# Editing a minibinder against an archaeal nucleoside diphosphate kinase

A protein surface that mixes charged side chains with aromatic rings sets a binder an awkward problem. Covering the rings is favorable, but stripping water from nearby charges is costly unless they find new partners. Our target, the nucleoside diphosphate kinase of Candidatus Nanohaloarchaea, has such a surface.

The target sequence is: MSEHVNKTFVAIKPDAVKRGLTGQIISTIEDKGMKIMGLRMVQATDQMLEKHYEEHVDKPFYSELEEYMKDGPIVAVAVEGVHAVENMRKIIGDTDASEAHPATIRGRFAHMSMEHADDADSFYRNIIHASATEDEAEKELGIWFSEDQLYEYQNTFQQEVR

The starting design, a helical minibinder of 86 residues, is: SHAGLPPEERKRRRREAKRDMFKRVGNMHRSYQAALLTDKPLTKEEIAEKHKRELKKLKKEYREKYGDLVSLDGFFIQFDKLIMMQ

Here is the predicted structure of the unmutated complex.
């Protein structure tokens, strides 16, 4: 495996699943030439979220975050590709959808903003998560997948896109 | 100081302050995240220390500029809440 090929974690959040965006999001990932190594629909548990957000569990807003991430199933996606952590962050777009490039997942499917969420006194829903760093990706893949849920295989076009 | 302003003017300036704060703190966070992924000359620790210094400086500026319009603690709690959604 090339030194520039890595793996990342992607979560299609409950708001996106309820809106029926799962297929379009998966298609966008594959259109970029990324390989899907795992794919499962899961109801997040308290234990999973406490590990995923462990640096934030003591924050006063943590219960709102838990409520959001538990408000329906999540589609967990394990992705491999060249600079996959960086590329998936680019593909999903800015955390604030109002600042996201219109070609990104958040720019295509959301128009909410931090300013609007603040005025509405509500938790901001933003479609999708992708790991922020390689260390986070390794940790998050271990939270959302077991070894037997991840698959090593070759795409037929792998040499053309890598 | 904004304490003596008419209520409508104070409300308008609060909205403008929040817009500025979300934009600038958001840009700073985006730059920090990008540096963690692609920065070869700096270590992760150096990137984090640089970000911490820049944020501390911005917080001081906002305390002077907006401290009587906006709860800074409240703003940064809300900002942290929103950026955890990455």
């Amino acid at each position: 495996m090339s030194e520039h090929v890595n793996k990342t974690f992607v979560a299609i959040k409950p708001d996106a699943v309820k809106r029926g965006l799962t297929g379009q999001i998966i298609s966008t990932i594959e259109d970029k030439g990324m390989k899907i190594m795992g794919l499962r629909m899961v109801q997040a548990t308290d234990q999973m979220l406490e590990k995923h957000y462990e640096e934030h569990v003591d924050k006063p807003f943590y219960s709102e975050l838990e409520e959001y991430m538990k408000d329906g199933p999540i589609v967990a996606v394990a992705v491999e590709g060249v600079h996959a952590v960086e590329n998936m962050r680019k593909i999903i777009g800015d955390t604030d959808a109002s600042e996201a490039h219109p070609a990104t997942i958040r720019g295509r499917f959301a128009h909410m903003s931090m300013e609007h969420a603040d005025d509405a006194d509500s938790f901001y829903r933003n479609i999708i998560h992708a790991s922020a760093t390689e260390d986070e990706a390794e940790k998050e893949l271990g939270i959302w997948f077991s070894e037997d849920q991840l698959y090593e295989y070759q795409n037929t076009f792998q040499q053309e896109v890598r | 100081s904004h304490a003596g302003l008419p209520p409508e003017e104070r409300k308008r300036r609060r909205r403008e302050a929040k817009r500025d704060m979300f934009k600038r703190v958001g840009n700073m966070h985006r730059s920090y995240q990008a540096a963690l992924l692609t920065d070869k000359p700096l270590t992760k620790e150096e990137i984090a220390e640089k970000h911490k210094r820049e944020l501390k400086k911005l917080k001081k500026e906002y305390r002077e500029k907006y401290g009587d319009l906006v709860s800074l603690d409240g703003f940064f709690i809300q900002f942290d809440k929103l950026i955890m959604m990455q």

All structures and outcomes here are computed predictions, not laboratory measurements. Each candidate is built from, and compared with, the best design so far, called the current lead. Edits are always to the binder.

## L82→F

L82 sits late in helix 3. Its contacts are unknown, because the starting design cannot be placed reliably on the target. The L82→F variant shows essentially unchanged predicted binding. The larger ring leaves the placement unresolved, and leucine stays.

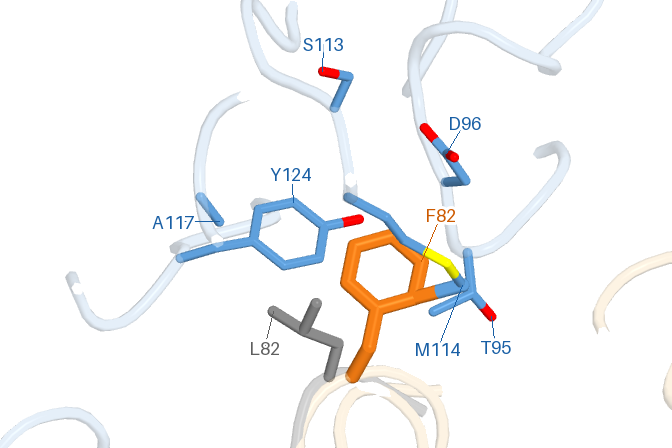
The L82→F edit, with the old side chain in gray, the new one in orange, and target residues including T95, M114 and Y124 in blue. Each close-up shows one of several predicted models, with close polar atoms joined by dashes; the text goes by what most predictions agree on, which may be fewer bonds.

## R30→N

This edit trades a long, positive side chain in helix 1 for a short, neutral one. The candidate is predicted to be a worse binder than the current lead. The charge may matter, but neither design docks clearly enough to show how.

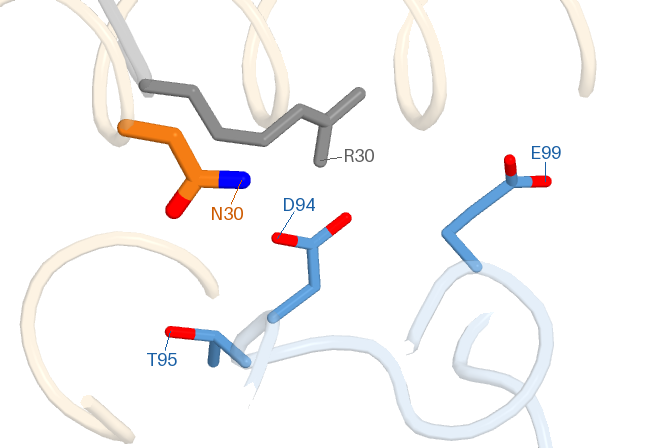
The R30→N edit beside target residues D94, T95 and E99.

## K18→H, Q78→N and M85→D

K18 belongs to helix 1, and Q78 and M85 to helix 3. If these edits are made, binding is likely to be poorer. With no dependable structure and no edit tested alone, the cause stays open.

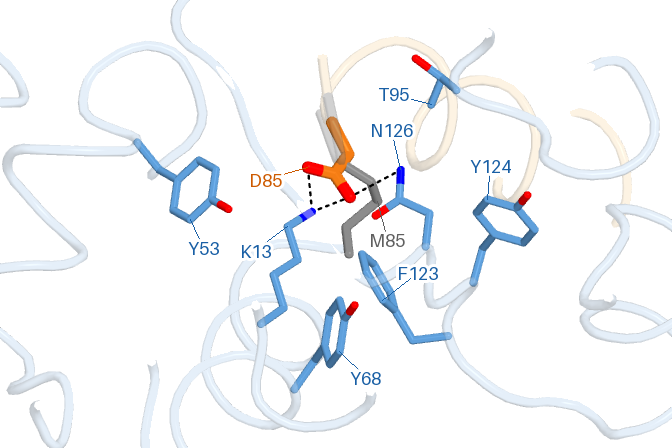
The M85→D edit among target residues including K13, Y68, F123 and Y124.

## M85→Y

Here the flexible methionine ending helix 3 becomes a bulky aromatic. Once M85→Y is made, the predicted interaction is undermined. The binder's position remains uncertain, so no contact explains the loss.

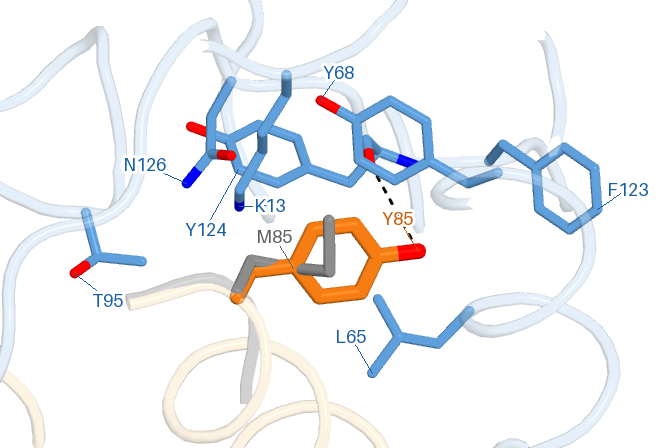
The M85→Y edit among target residues including Y68, F123 and Y124.

## P41→D

P41 lies in the loop between helices 1 and 2. The P41→D variant shows about the same computed binding. The aspartate finds no lasting partner on the target, and the starting design remains the current lead.

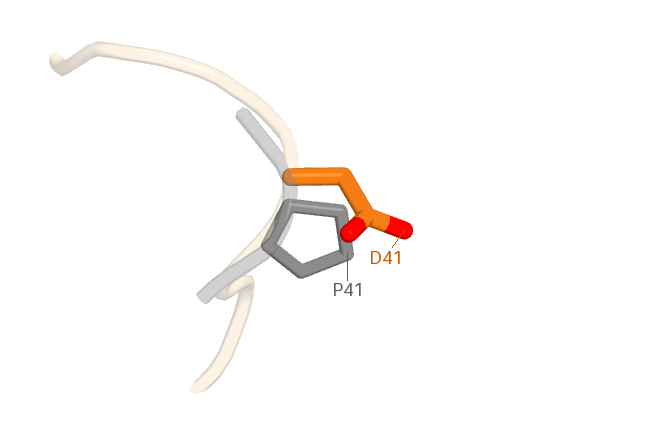
The P41→D edit, with no target residue near enough to draw.

## M84→A

This edit cuts M84, in helix 3, back to a methyl group. The candidate is predicted to be a far better binder, and it becomes the current lead.

The binder now has a defined position, with A84 nestled against the target's Y53, H56 and F61. These rings probably enclose a shallow recess where methionine is too long to let the helix settle.

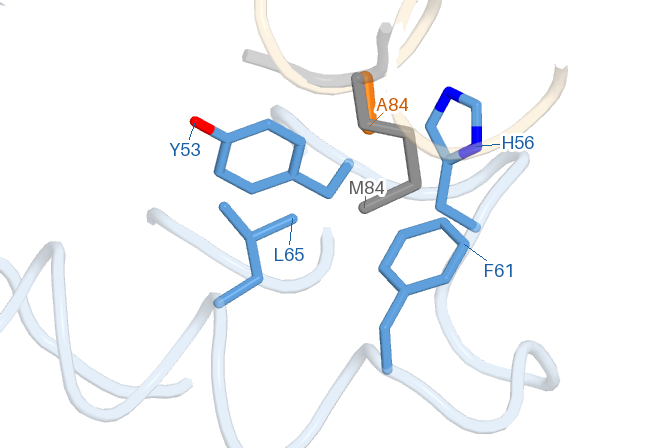
The M84→A edit facing target residues Y53, H56, F61 and L65.

## Y62→Q

Y62, in helix 2, makes no persistent contact with the target. If Y62→Q is made, binding is expected to be poorer.

Glutamine makes none either, but in helix 1, K18 loses its salt bridge to target D119 and F22 leaves target E115 and D118, while new contacts form elsewhere. The tyrosine may help position the binder's helices in this design.

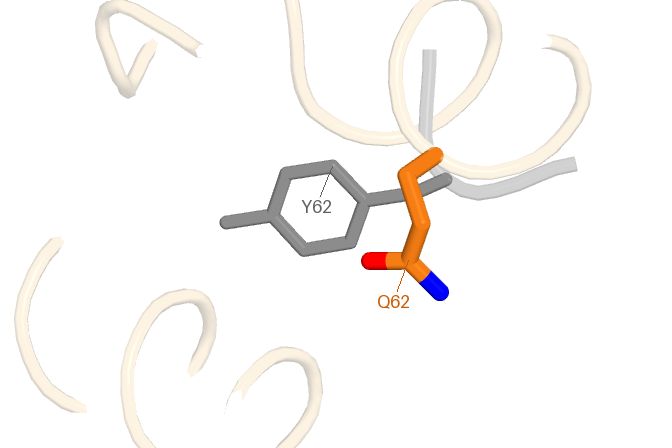
The Y62→Q edit, with the old binder overlaid on the new pose and no target residue close enough to draw.

## L82→I

In the current lead, L82 rests against the target's T95 and M114. Once it becomes isoleucine, the modelled interaction is severely undermined.

I82 keeps those partners and adds target Y124, yet the binder's R19 and F22 stop packing against target E115. Isoleucine branches right beside the backbone, which suits helices less well and may shift how this one sits. An added contact need not mean a better fit.

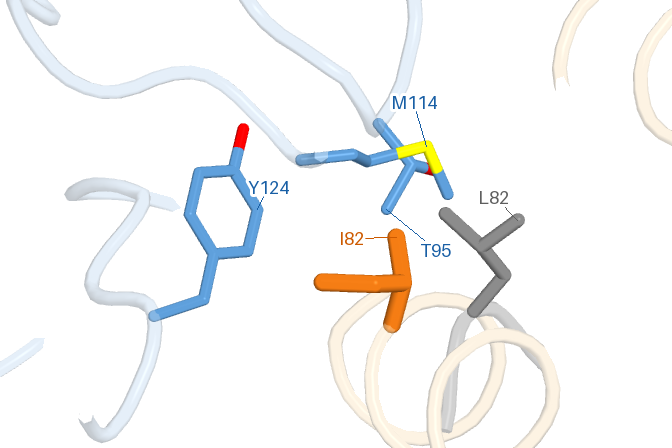
The L82→I edit with target residues T95, M114 and Y124.

## F22→W, L37→E and M85→V

In helix 1, F22 covers target M114, E115 and D118, and L37 leans on target E86. M85 lies against target Y68, F123 and Y124, while its backbone hydrogen-bonds to target K13, R106 and N126. The combined variant shows poorer predicted binding.

W22 keeps the same partners, E37 only grazes the like-charged E86, and V85 loses both Y68 and the bond to R106. Charge repulsion and valine's shorter reach are plausible causes, but cannot be separated.

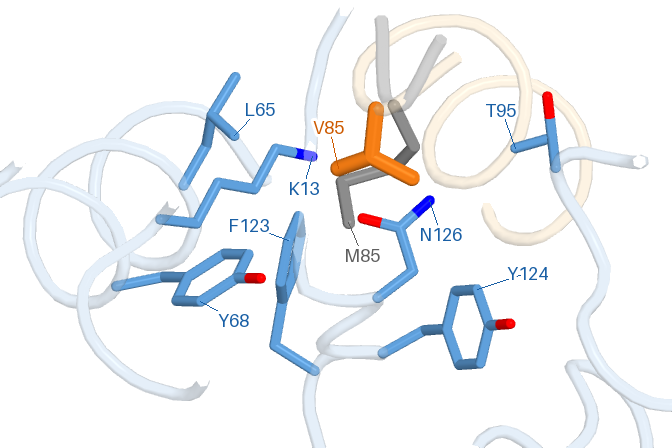
The M85→V edit with target residues including K13, Y68, F123 and N126.

## R19→K, R30→E and K81→R

From helix 1, R19 and R30 form salt bridges with target E115 and D94, respectively. K81, in helix 3, lies along target F61, M114 and F123. This candidate is computed to bind worse than the current lead.

R81 keeps its packing and adds a salt bridge to target D118, but K19 and E30 both disengage. Losing the original charge pairs probably outweighs the gain, though no edit is isolated.

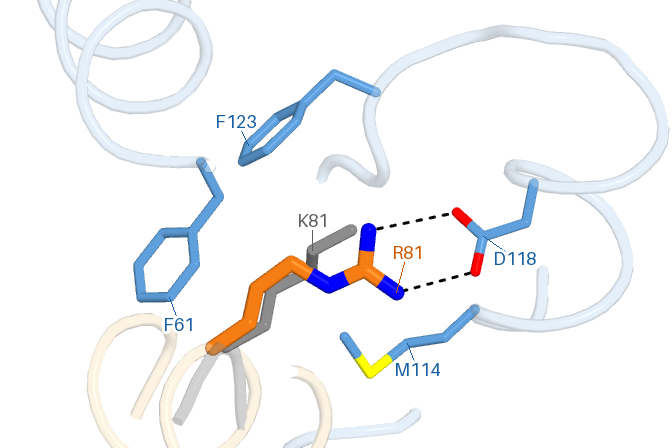
The K81→R edit with target residues F61, M114, D118 and F123.

## F22→L

The ring of F22 spans the target's M114, E115 and D118. With leucine in its place, binding is likely to be poorer. L22 holds none of these contacts, suggesting that the position needs the reach and broad face of an aromatic ring.

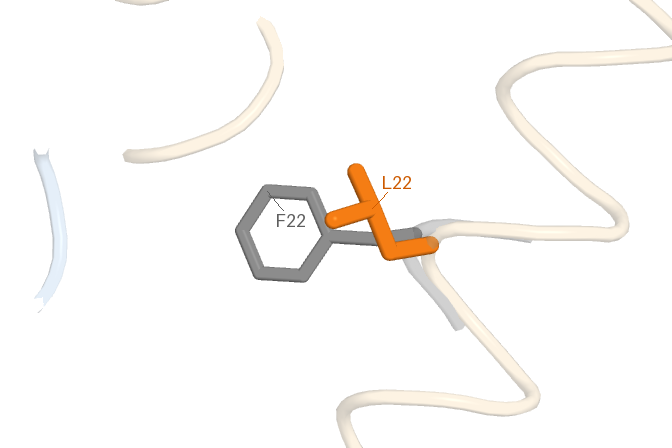
The F22→L edit, with the old binder overlaid on the new pose and no target residue within drawing range.

## I83→L

I83, in helix 3, sits against the target's H56. Once I83→L is made, the predicted interaction is roughly preserved. Leucine only brushes H56, so close packing here seems dispensable. The current lead keeps isoleucine.

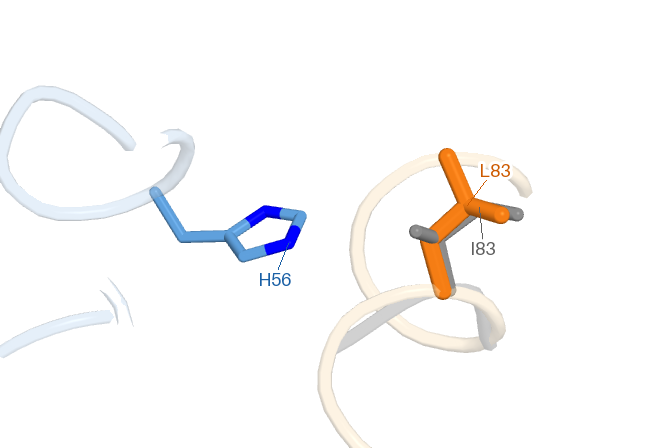
The I83→L edit beside target residue H56.

## A84→I

A84 faces the target's Y53, H56 and F61. The A84→I variant shows far poorer predicted binding.

Isoleucine touches the same rings, but distant contacts rearrange: binder L36 leaves target T133, and binder K44 loses its salt bridge to target E55. A branched side chain in a tight space may lever the binder out of position.

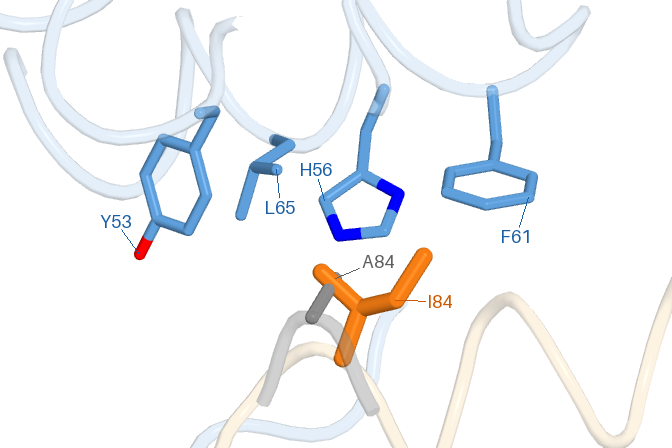
The A84→I edit facing target residues Y53, H56, F61 and L65.

## A48→L

A48, in helix 2, has no stable partner on the target. The A48→L candidate is predicted to be a better binder and takes over as the current lead.

L48 has no such partner either. Elsewhere, binder Q86 gains a hydrogen bond to target E136, and binder A84 loses touch with target Y53. Leucine might firm up the binder's own fold, but the contacts do not establish a cause.

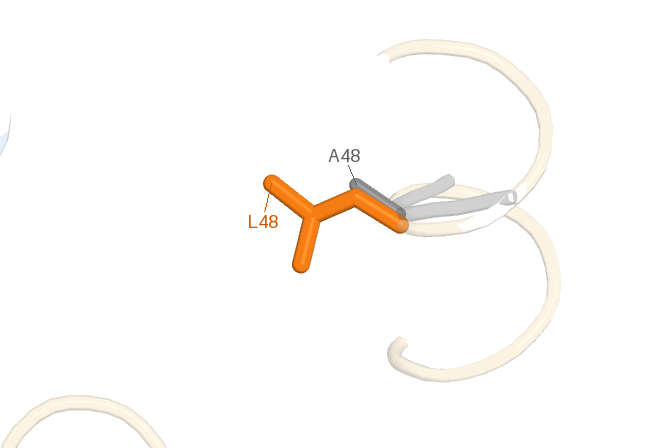
The A48→L edit, with no target residue close enough to show.

## K52→Y, Y62→Q and G74→E

K52, in helix 2, holds its positive charge near the target's K59. Neither Y62 nor G74, in helix 3, steadily touches the target. With these edits, binding is likely to be better, and all three are carried forward.

Y52 just skims K59, while Q62 and E74 stay off the interface. Relieving repulsion could help, as could replacing a flexible glycine within a helix, but neither is tested alone. Y62→Q was unfavorable by itself, so it may be offset here or behave differently in this setting.

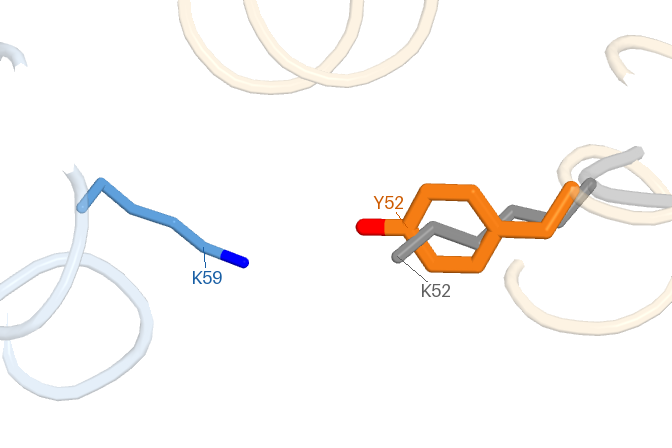
The K52→Y edit beside target residue K59.

## L82→Y

L82 still contacts the target's T95 and M114. Once L82→Y is made, the modelled interaction stays about as strong, and leucine is retained.

Tyrosine keeps both partners and adds a hydrogen bond to target D96, which may merely replace bonds to water. Since a ring fits here, isoleucine's problem looks like shape rather than size.

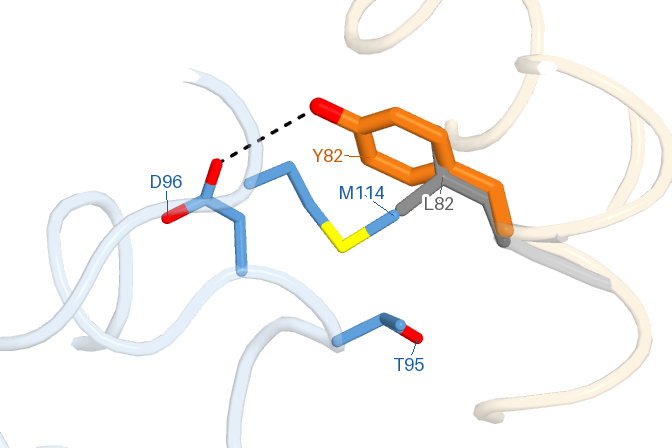
The L82→Y edit with target residues T95, D96 and M114.

## A84→L

A84 now touches the target's H56 and F61. The A84→L variant shows poorer computed binding.

Leucine also reaches target Y53 and L65, but along the same helix, I77 loses target P60 and K81 loses target F123. As with methionine and isoleucine, the extra bulk probably keeps helix 3 from seating closely.

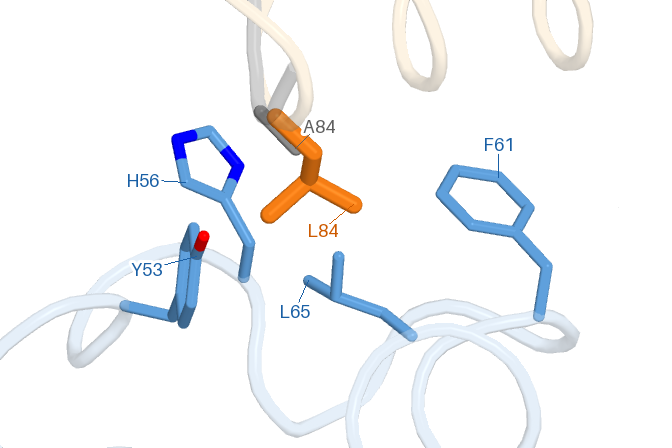
The A84→L edit facing target residues Y53, H56, F61 and L65.

## E61→A

E61, in helix 2, does not consistently engage the target. This candidate is predicted to be about as good a binder as the current lead, which stays. A61 is also uninvolved, and binder A84 regains target Y53 with no evident benefit.

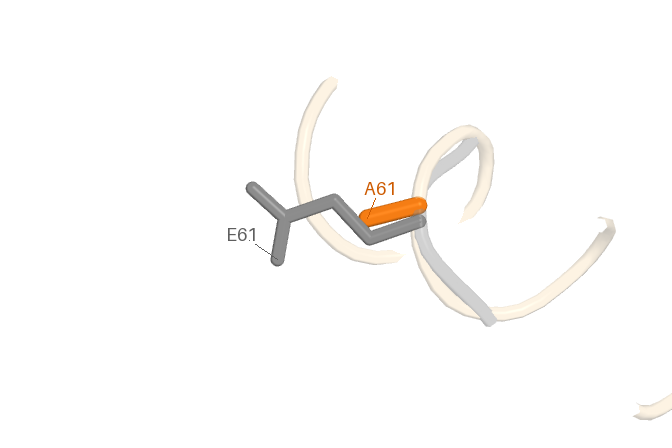
The E61→A edit, with no target residue near enough to draw.

## What this target wants from a binder

The best design carries M84→A, A48→L, K52→Y, Y62→Q and G74→E. It is predicted to bind far better than the start, with a confidently modelled interface.

Its sequence is: SHAGLPPEERKRRRREAKRDMFKRVGNMHRSYQAALLTDKPLTKEEILEKHYRELKKLKKEQREKYGDLVSLDEFFIQFDKLIAMQ

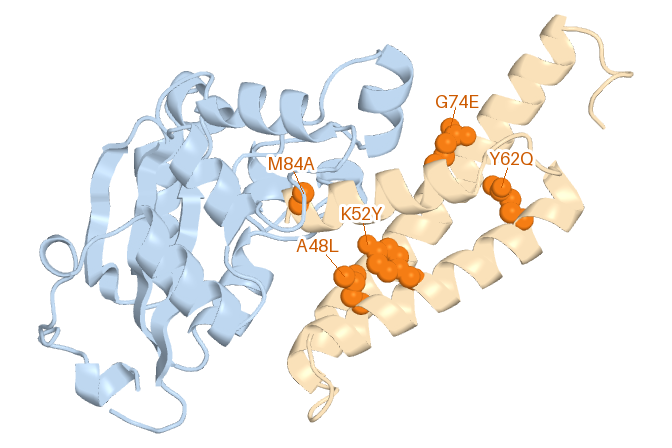
The whole final complex, with the target in pale blue, the binder in pale orange, and side chains that differ from the start as orange spheres.

The predictions favor a binder that seats the end of helix 3 snugly against the target. Above all, that means a small side chain at binder position 84, facing target H56 and F61, where alanine beats methionine, isoleucine and leucine. Position 82 accepts leucine or tyrosine against target T95 and M114, while position 83 takes isoleucine or leucine. Methionine remains the choice at 85, where the side chain meets target aromatics and the backbone bonds to target K13, R106 and N126.

On helix 1, the predictions favor an aromatic at position 22. They are also consistent with keeping K18, R19 and R30 opposite target D118, E115 and D94, although much of that evidence comes from combined edits. Away from the main contacts, they favor leucine at 48 and the edits at 52, 62 and 74 as a group.

The changes to avoid in the binder are bulk at 84, branching next to the backbone at 82 and a shorter side chain at 22, and, more tentatively, like charges facing the target's K59, E86 or D94.